# Fitting an antibody to a biotin carboxyl carrier protein

How can an antibody cover greasy side chains while satisfying the charges beside them? This site on the biotin carboxyl carrier protein of acetyl-CoA carboxylase, from Myxococcota, mixes methionine, proline and aromatic rings with lysine, arginine and glutamate. All structures and binding effects described here are computed, not measured.

Target: MSGRLHAQHLLAGSQVLEAGHLELTSPGVGWVRDLPRPGSLVTSGQTIGYLEVLGQLIRLEAPHGVHGIVGGERRRTYPAKLAVGHGDRLLELEPVSESQASEAAALESQSLGLVFRAPTSGRFYTRPGPDQAPFVEDGAMVAQGQNVCLLEVMKTFNRIAYGGDGLPPRARVLRVLPADGDDVEQGDPLLELEAVE

Starting antibody Fv: VH: QVQLVQSGAEMKKPGSSVKVSCKASGGDFDKEAIDWVRQAPGQGLEWMGGIIAWYDSPKYAEKFQGRLTITADRATNTAYMELSSLRFEDTAIYYCARDVELDDGSIGLGYWGQGTLVTVSS VL: DIVMTQSPLSLPVTPGEPASISCRSNQSLLHSNGKTNLNWYLQRPGQSPQVLIYFVSNRYPGVPDRFSGSGSGTDFTLKISRVEAEDVGVYYCMQGTHSHLTFGPGTKVDIK

This is the structural model for those sequences.
Amino acid sequence: MSGRLHAQHLLAGSQVLEAGHLELTSPGVGWVRDLPRPGSLVTSGQTIGYLEVLGQLIRLEAPHGVHGIVGGERRRTYPAKLAVGHGDRLLELEPVSESQASEAAALESQSLGLVFRAPTSGRFYTRPGPDQAPFVEDGAMVAQGQNVCLLEVMKTFNRIAYGGDGLPPRARVLRVLPADGDDVEQGDPLLELEAVE
Amino acid sequence: QVQLVQSGAEMKKPGSSVKVSCKASGGDFDKEAIDWVRQAPGQGLEWMGGIIAWYDSPKYAEKFQGRLTITADRATNTAYMELSSLRFEDTAIYYCARDVELDDGSIGLGYWGQGTLVTVSS
Amino acid sequence: DIVMTQSPLSLPVTPGEPASISCRSNQSLLHSNGKTNLNWYLQRPGQSPQVLIYFVSNRYPGVPDRFSGSGSGTDFTLKISRVEAEDVGVYYCMQGTHSHLTFGPGTKVDIK
């Protein structure tokens, strides 16, 4: 299936490692962003990040036949992008058991590319009050420091500002993911984003 | 200065329902949670659930899910609990309790009502 | 589900002597926001419960300084430096870190 250009995506390369482990590799030169974190499930055809070439983002997909859990050490912070050459290692996949696959799939349904995540656990509300407009809606622009939701933590409402490492200073909200009154955990996706300029 | 005044004792038969009121004065009824805690004779405290009136957002202990309804009336600053399908083991004192707001945080269950005895007997 | 335990369940005390009550949870009570919402309550005979300690170690206004709380993670302690007659009753720990509140089983403090 090589030579399918203009689909605005590229398949990552793969290489079989010892003990059933798999290495995914960059299909080109550029800056890679939004790779899955350790513990995430990766399956065939899944978006595993973006390759930035001269400011243009090309969607990276896992190659056919891939099924595994991202290995490696979980870090407190991750860089927004990494420089890569053709064939450079992107991530390593470990073999997955049936129970790990079920757990990872539950987490993976929440791993949506560029995402603003809950800074703490709490109960989510999209509005400052029940009779007020939402902080943000689908399609709205957000800027760093802009309040985007409330989290009720220990019965106290906390305004949550957009921002953080690995996020652009401005972005378009594709979707607000939790519903009002949903309980979220630290790191759960709150906003699905699209980078702008 | 916050007071919680509960409705009076109830005598109920198995299978029936009871609705207990908790009228709050002082504080900010809309934003301060009201929780319900019961205590069976000779037993400890058991959290049943609570509500924040501002969002009409109740929480229920799993044990009571399906039988317990907690509501709040912002016009009268009154919270209610209604427990249905009563059993003998639901005989208890039912308390409402409210957070205390301080400059540096909220103290959970800082103010308590006087309690409402509900007796379930045939 | 969070399980809270207390030790001892019954604590006979001599006035003027110290007392210590342990509270344990089966899961950490440290919230991702850095706070630990572990409170202590006293229920005197025939009365509604009253708060003594909030967020592990803070005394509620008006609570005598002979009461102190400490601990972290899953293990917590309430101490009374010199027990007085009015301190009799049942002491409960309560966690509010997780969305559903949980009380410990209580420690009955009585004068010997």
């Amino acid at each position: 299936m090589s030579g399918r250009l203009h689909a605005q995506h590229l398949l990552a390369g793969s290489q079989v490692l010892e003990a059933g482990h798999l290495e995914l590799t960059s299909p080109g030169v550029g800056w890679v962003r939004d790779l899955p974190r350790p513990g995430s499930l990766v399956t065939s055809g899944q978006t595993i990040g973006y390759l930035e070439v001269l400011g243009q983002l090309i969607r990276l997909e896992a190659p056919h036949g891939v099924h595994g859990i991202v290995g490696g050490e979980r870090r407190r912070t991750y860089p927004a992008k990494l420089a890569v050459g053709h064939g450079d290692r992107l991530l390593e996949l470990e073999p997955v058991s049936e129970s790990q696959a079920s757990e990872a799939a539950a987490l993976e349904s929440q791993s949506l590319g560029l995402v603003f995540r809950a800074p703490t656990s709490g109960r989510f509300y999209t509005r400052p009050g029940p009779d007020q407009a939402p902080f943000v809606e689908d399609g709205a622009m957000v800027a760093q420091g802009q309040n985007v939701c409330l989290l009720e933590v220990m019965k106290t409402f906390n305004r949550i500002a957009y921002g953080g490492d690995g996020l652009p200073p401005r972005a378009r909200v594709l979707r607000v993911l939790p519903a009002d009154g949903d309980d979220v955990e630290q790191g759960d996706p709150l906003l699905e984003l699209e980078a702008v300029e | 200065q916050v007071q919680l005044v509960q409705s009076g004792a109830e005598m109920k038969k198995p299978g029936s329902s009871v609705k207990v009121s908790c009228k709050a004065s002082g504080g900010d009824f809309d934003k301060e949670a009201i929780d319900w805690v019961r205590q069976a004779p000779g037993q400890g405290l058991e959290w049943m659930g609570g509500i924040i009136a501002w969002y009409d957002s109740p929480k229920y202990a799993e044990k009571f899910q399906g039988r317990l309804t907690i509501t709040a009336d912002r016009a009268t600053n009154t919270a209610y609990m209604e427990l249905s399908s009563l059993r003998f083991e639901d005989t208890a004192i039912y308390y409402c309790a409210r957070d205390v707001e301080l400059d540096d945080g909220s103290i959970g269950l800082g103010y308590w009502g006087q309690g409402t005895l509900v007796t379930v007997s045939s | 589900d969070i399980v809270m335990t207390q030790s001892p369940l019954s604590l006979p005390v001599t006035p003027g002597e110290p007392a210590s009550i342990s509270c344990r949870s089966n899961q950490s009570l440290l919230h991702s926001n850095g706070k630990t919402n572990l409170n202590w309550y006293l229920q005197r005979p025939g009365q509604s419960p009253q708060v003594l300690i909030y967020f592990v170690s803070n005394r509620y206004p008006g609570v005598p300084d002979r009461f102190s709380g400490s601990g972290s993670g899953t293990d917590f302690t309430l101490k009374i430096s010199r027990v007085e007659a009015e301190d009799v009753g049942v002491y409960y720990c309560m966690q509010g870190t997780h969305s559903h509140l949980t009380f410990g089983p209580g420690t009955k403090v009585d004068i010997k």

HC and LC mark the antibody's heavy and light chains, each numbered sequentially; residues without a chain label belong to the target.

Initially, CDR-H2 lies against Y125, G129, P130 and F157 and meets the charged R123 and E152. CDR-L1 covers T120, S121 and M154, while K155 forms salt bridges with HC D35 and HC D99.

## 1. HC Y55L

Computed binding goes down relative to the starting design. In CDR-H2, HC Y55 packs against Y125, G129, P130 and F157 and hydrogen-bonds to the backbone of R127 and G129. The mutant has no reliable pose, but short, branched leucine may fit this patch poorly. The tyrosine stays.

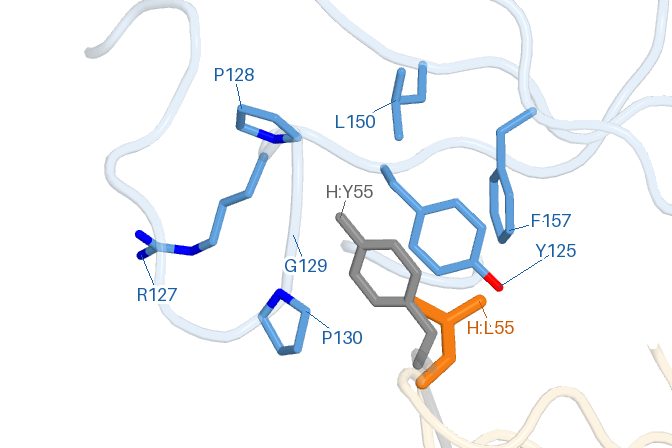
HC Y55L overlaid on the earlier pose near Y125, P130 and F157, with the old side chain gray, the new one orange and target residues blue. The close-ups each come from a single predicted structure, whose polar contacts are dashed; a bond that most other predictions lack is treated as absent in the text.

## 2. HC P58T/LC S32D

The modelled interface improves greatly. HC P58 only grazed R123, whereas threonine hydrogen-bonds to it through the backbone, which may be freer without proline's ring. In CDR-L1, LC D32 keeps serine's contacts with T120, Q186 and the S121 backbone, and adds packing and hydrogen bonding with S121, plausibly because carboxylate is a good acceptor.

Nearby, HC S57 gains a hydrogen bond to E152, and HC K59 no longer holds its positive charge close to R123. Neither substitution can be credited alone. Both carry forward as the best design so far.

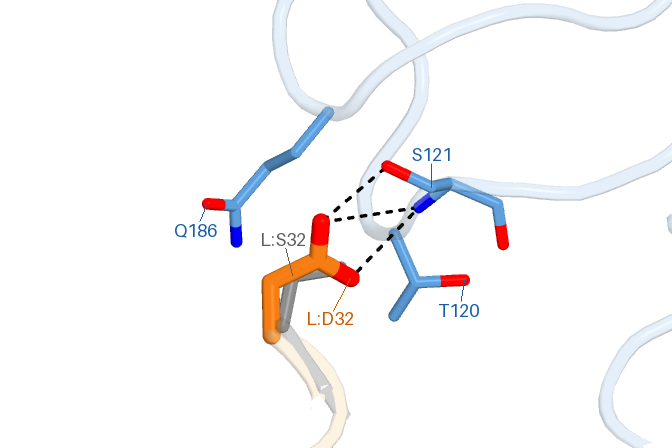
LC S32D with T120, S121 and Q186.

## 3. HC S57E

This substitution is expected to hurt. The small hydroxyl of HC S57 hydrogen-bonds to R123, Y125 and E152. Glutamate keeps only the bond to Y125 and brings negative charge against E152, while HC T58 loses its bond to R123. Repulsion and extra bulk probably disturb the network, and serine is retained.

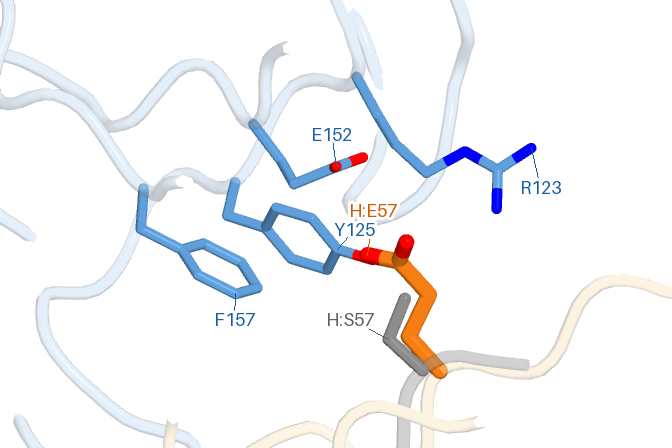
HC S57E near R123, Y125 and E152, with the old binder overlaid on the new pose.

## 4. HC K59Y

Computed binding is about unchanged. Lysine lies against R123 and forms a salt bridge with E152; tyrosine hydrogen-bonds to E152 instead and packs against R123, E152 and K155. Meanwhile K155 loses its salt bridges to HC D35 and HC D99 but gains a bond to the LC S99 backbone. Gains and losses seem to cancel, and the mutant is not adopted.

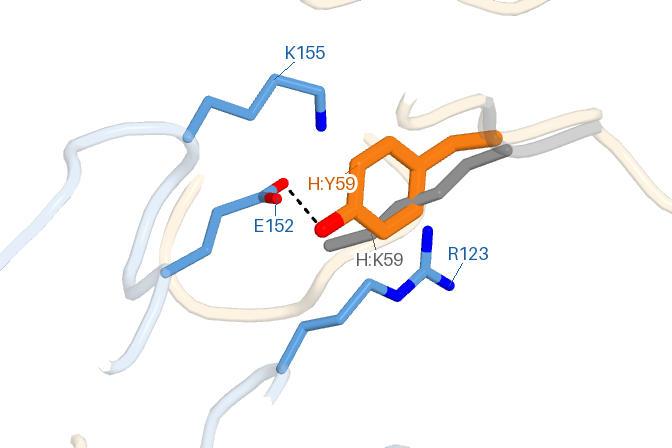
HC K59Y with R123, E152 and K155.

## 5. LC D32A/L101F

The modelled interface deteriorates sharply, and no dependable pose emerges. Alanine cannot make the side-chain hydrogen bonds that LC D32 offers S121. In CDR-L3, phenylalanine may crowd K155, against which LC L101 rested. Either could be responsible, and both are discarded.

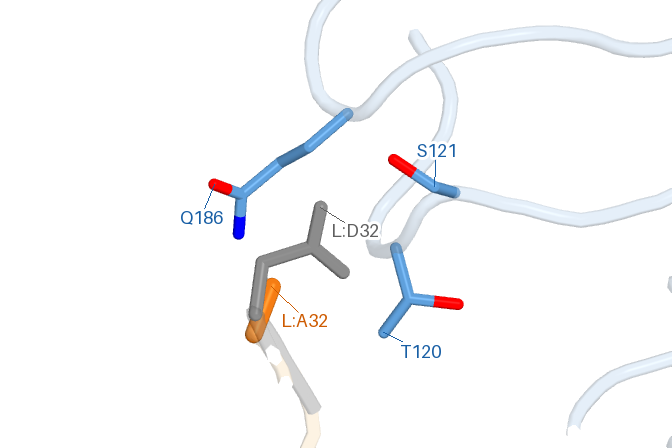
LC D32A overlaid on the earlier pose beside T120, S121 and Q186.

## 6. HC Y55M

The modelled interface holds roughly level. Methionine preserves the packing against Y125, G129, P130 and F157, though the hydrogen bond to the R127 backbone disappears. That suggests coverage matters more here than the hydroxyl. A long, flexible chain may adapt where leucine could not, although leucine was tried in the starting design. With no gain, tyrosine remains.

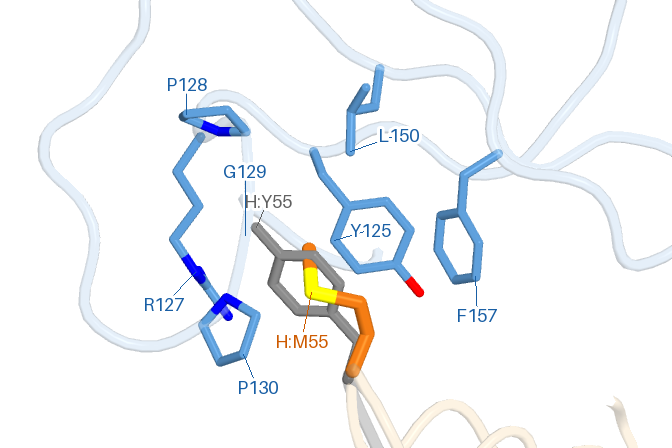
HC Y55M with Y125, R127, G129, P130 and F157.

## 7. HC S57K/D99V

Computed binding goes down steeply. HC K57 gives up serine's hydrogen bonds and touches G181 instead, and the HC T58 bond to R123 is lost. In CDR-H3, valine still contacts K155 but cannot form aspartate's salt bridge. Polar pairings thus vanish in separate parts of the site, with their shares of the damage unknown. The pair is dropped.

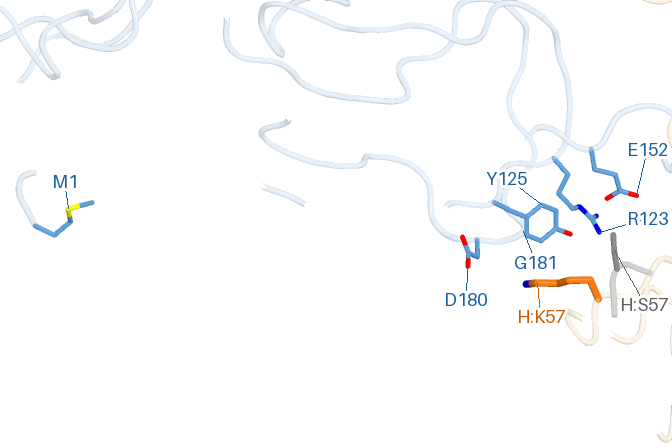
HC S57K with R123, Y125, E152 and G181.

## 8. HC S57Y/LC N37D

These substitutions are expected to hurt badly, and the mutant cannot be placed with confidence. Tyrosine retains a hydroxyl but holds it much farther out than HC S57, probably beyond the R123, Y125 and E152 network. LC N37, in CDR-L1, lies against M154, whose nonpolar chain offers aspartate no countercharge. Neither is kept.

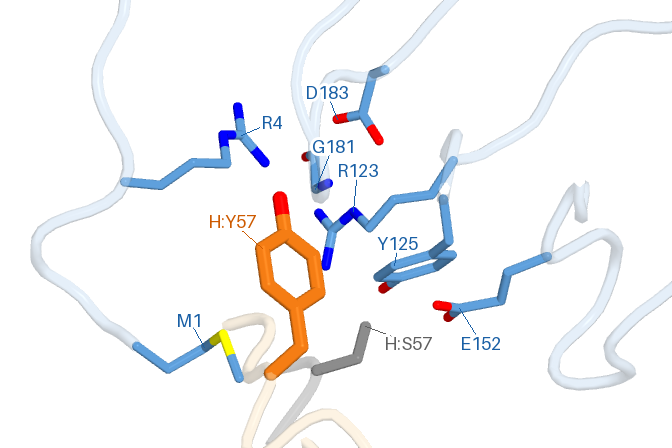
HC S57Y overlaid on the earlier pose near R123, Y125 and E152.

## 9. HC Y55S/LC H31S

A large fall in computed binding follows, with no trustworthy pose. Both substitutions trade a ring for a small polar group: HC Y55 covered the patch around P130 and F157, and LC H31 covered S121 and M154. Lost packing on either side could explain the result, so both rings stay.

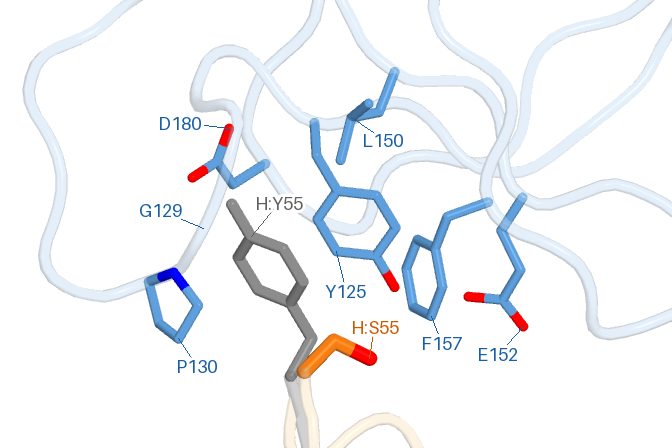
HC Y55S overlaid on the earlier pose near Y125, P130 and F157.

## 10. HC Y55P/LC G96V

The modelled interface deteriorates markedly, leaving the pose uncertain. Proline lacks the reach of HC Y55 toward Y125 and F157 and constrains the loop backbone. LC G96, in CDR-L3, only brushes M154, but there may be no room for valine's branches. The mutant is set aside with the cause unresolved.

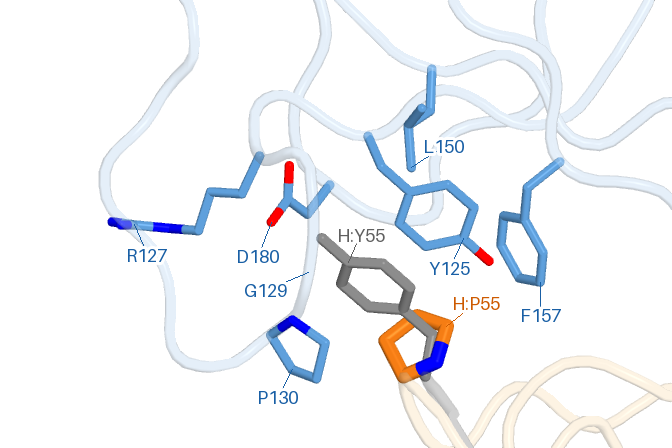
HC Y55P overlaid on the earlier pose near Y125, G129, P130 and F157.

## 11. HC Y55S/LC N33R

Computed binding drops heavily, and no convincing pose is found. Serine again removes the HC Y55 ring, while arginine puts a long, charged chain where LC N33 rested against T120. The shared serine is a natural suspect here and in mutant 9, but it is never tested alone. Neither substitution carries forward.

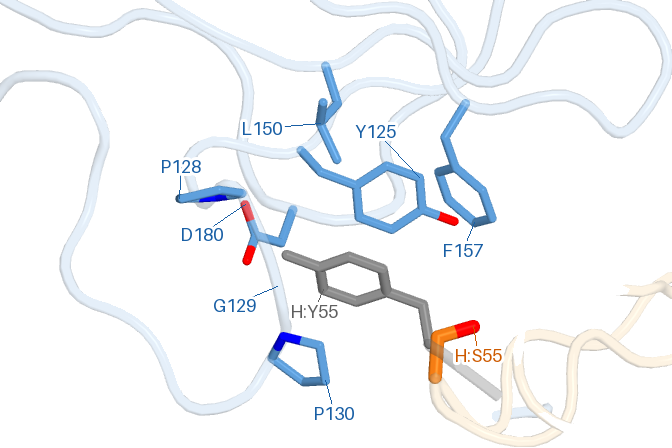
HC Y55S overlaid on the earlier pose beside Y125, P128, P130 and F157.

## 12. HC D56E/LC N37L

This pair is expected to make little difference. HC position 56 makes no lasting target contact with either acid. LC L37 packs against M154 as asparagine did, while LC F55 loses touch with that methionine. A greasier neighbour for M154 brings no evident benefit in this combination, and the best design so far stands.

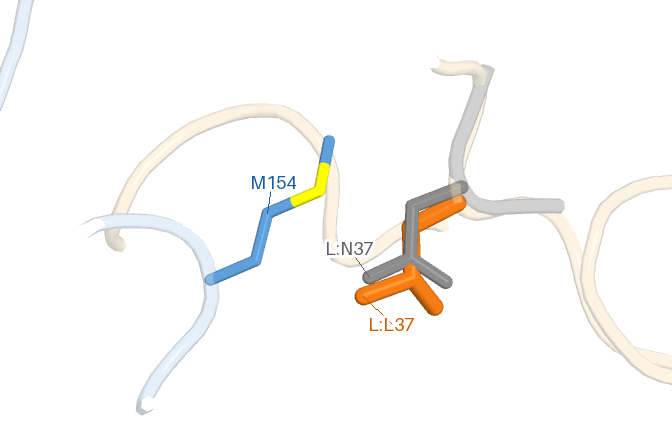
LC N37L with M154.

## 13. HC S106N

Computed binding goes up. In CDR-H3, HC S106 only skims T156, and asparagine lightly brushes M154, K155 and T156. The longer amide might fit the edge of the site better, but such faint contacts do not explain the gain. This mutant becomes the best design so far.

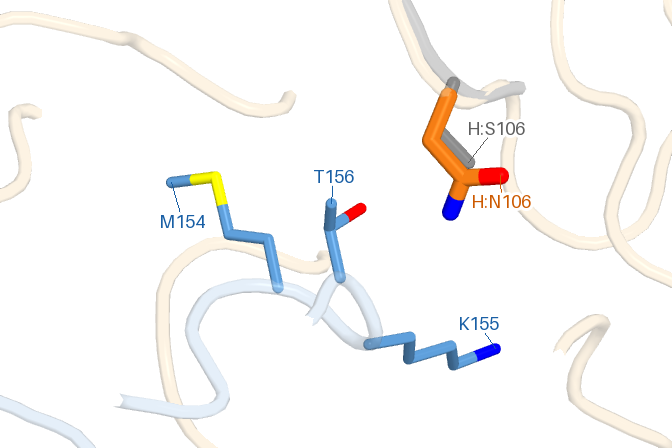
HC S106N near M154, K155 and T156, with the old binder overlaid on the new pose.

## 14. HC N106T

Relative to the asparagine design, the modelled interface deteriorates. Threonine replaces the light contacts along M154, K155 and T156 with a hydrogen bond to T156. The contacts give no clear reason for the loss, a reminder that an added hydrogen bond need not raise predicted affinity. Asparagine stays.

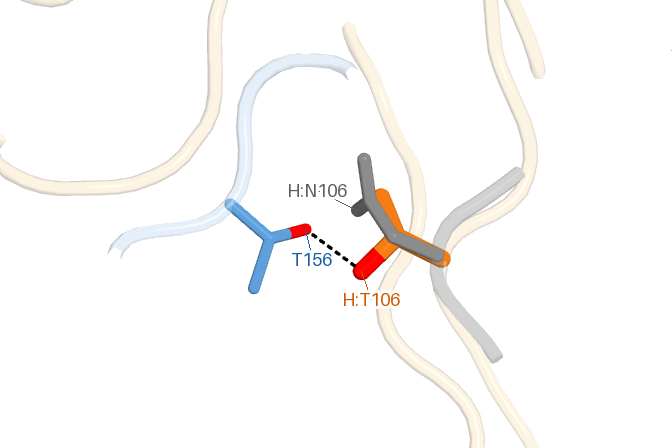
HC N106T beside T156, with the old binder overlaid on the new pose.

## 15. HC I52V/LC N37Q

The combination is expected to hurt. In CDR-H2, HC I52 packs against E152, K155 and F157; valine, a carbon smaller, no longer reaches E152. LC Q37 still touches M154, but LC L101 loses contact with K155. Looser packing may outweigh a new bond between HC N106 and T156, though neither substitution is isolated. Both are left behind.

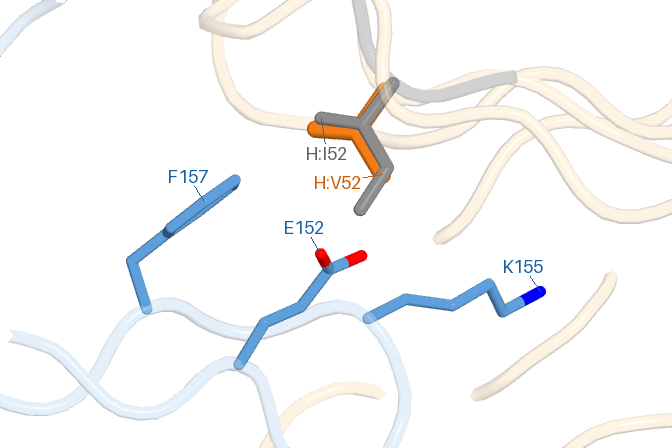
HC I52V with E152, K155 and F157.

## The resulting design

Mutant 13 is the overall best, carrying HC P58T/S106N and LC S32D. Its computed binding is far above that of the starting design, and its predicted interface is moderately confident.

Final Fv: VH: QVQLVQSGAEMKKPGSSVKVSCKASGGDFDKEAIDWVRQAPGQGLEWMGGIIAWYDSTKYAEKFQGRLTITADRATNTAYMELSSLRFEDTAIYYCARDVELDDGNIGLGYWGQGTLVTVSS VL: DIVMTQSPLSLPVTPGEPASISCRSNQSLLHDNGKTNLNWYLQRPGQSPQVLIYFVSNRYPGVPDRFSGSGSGTDFTLKISRVEAEDVGVYYCMQGTHSHLTFGPGTKVDIK

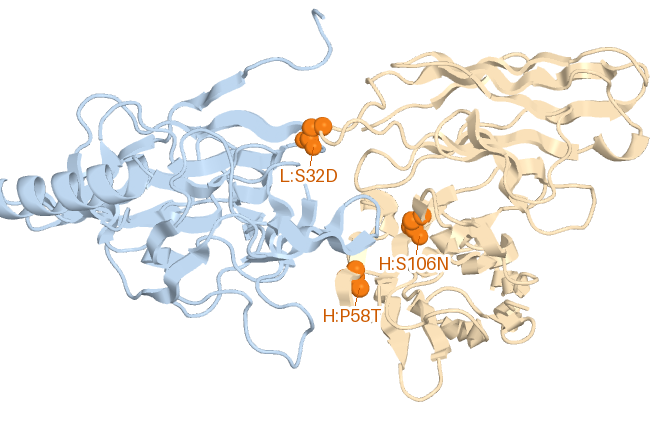
The whole final complex, with the target pale blue, the binder pale orange and side chains that differ from the start as orange spheres.

## What this target asks of a binder

The predictions favor broad nonpolar coverage of Y125, G129, P130 and F157, supplied by HC W54 and tyrosine or methionine at HC 55, with HC I52 alongside. Next to that patch, they favor a small hydroxyl at HC 57 for R123, Y125 and E152, and either lysine or tyrosine at HC 59. Threonine at HC 58 and aspartate at LC 32, facing S121, are favored as a pair, and asparagine is preferred at HC 106.

The best model surrounds M154 with light-chain residues, including LC H31 and LC N37, and pairs K155 with HC D35 and HC D99, although mutant 4 suggests those salt bridges can be traded for other contacts.

The predictions argue against leucine at HC 55, glutamate at HC 57 and threonine at HC 106. On the weaker evidence of paired substitutions, they also discourage serine or proline at HC 55, bulky residues at HC 57, and stripping the carboxylate from LC 32 or HC 99.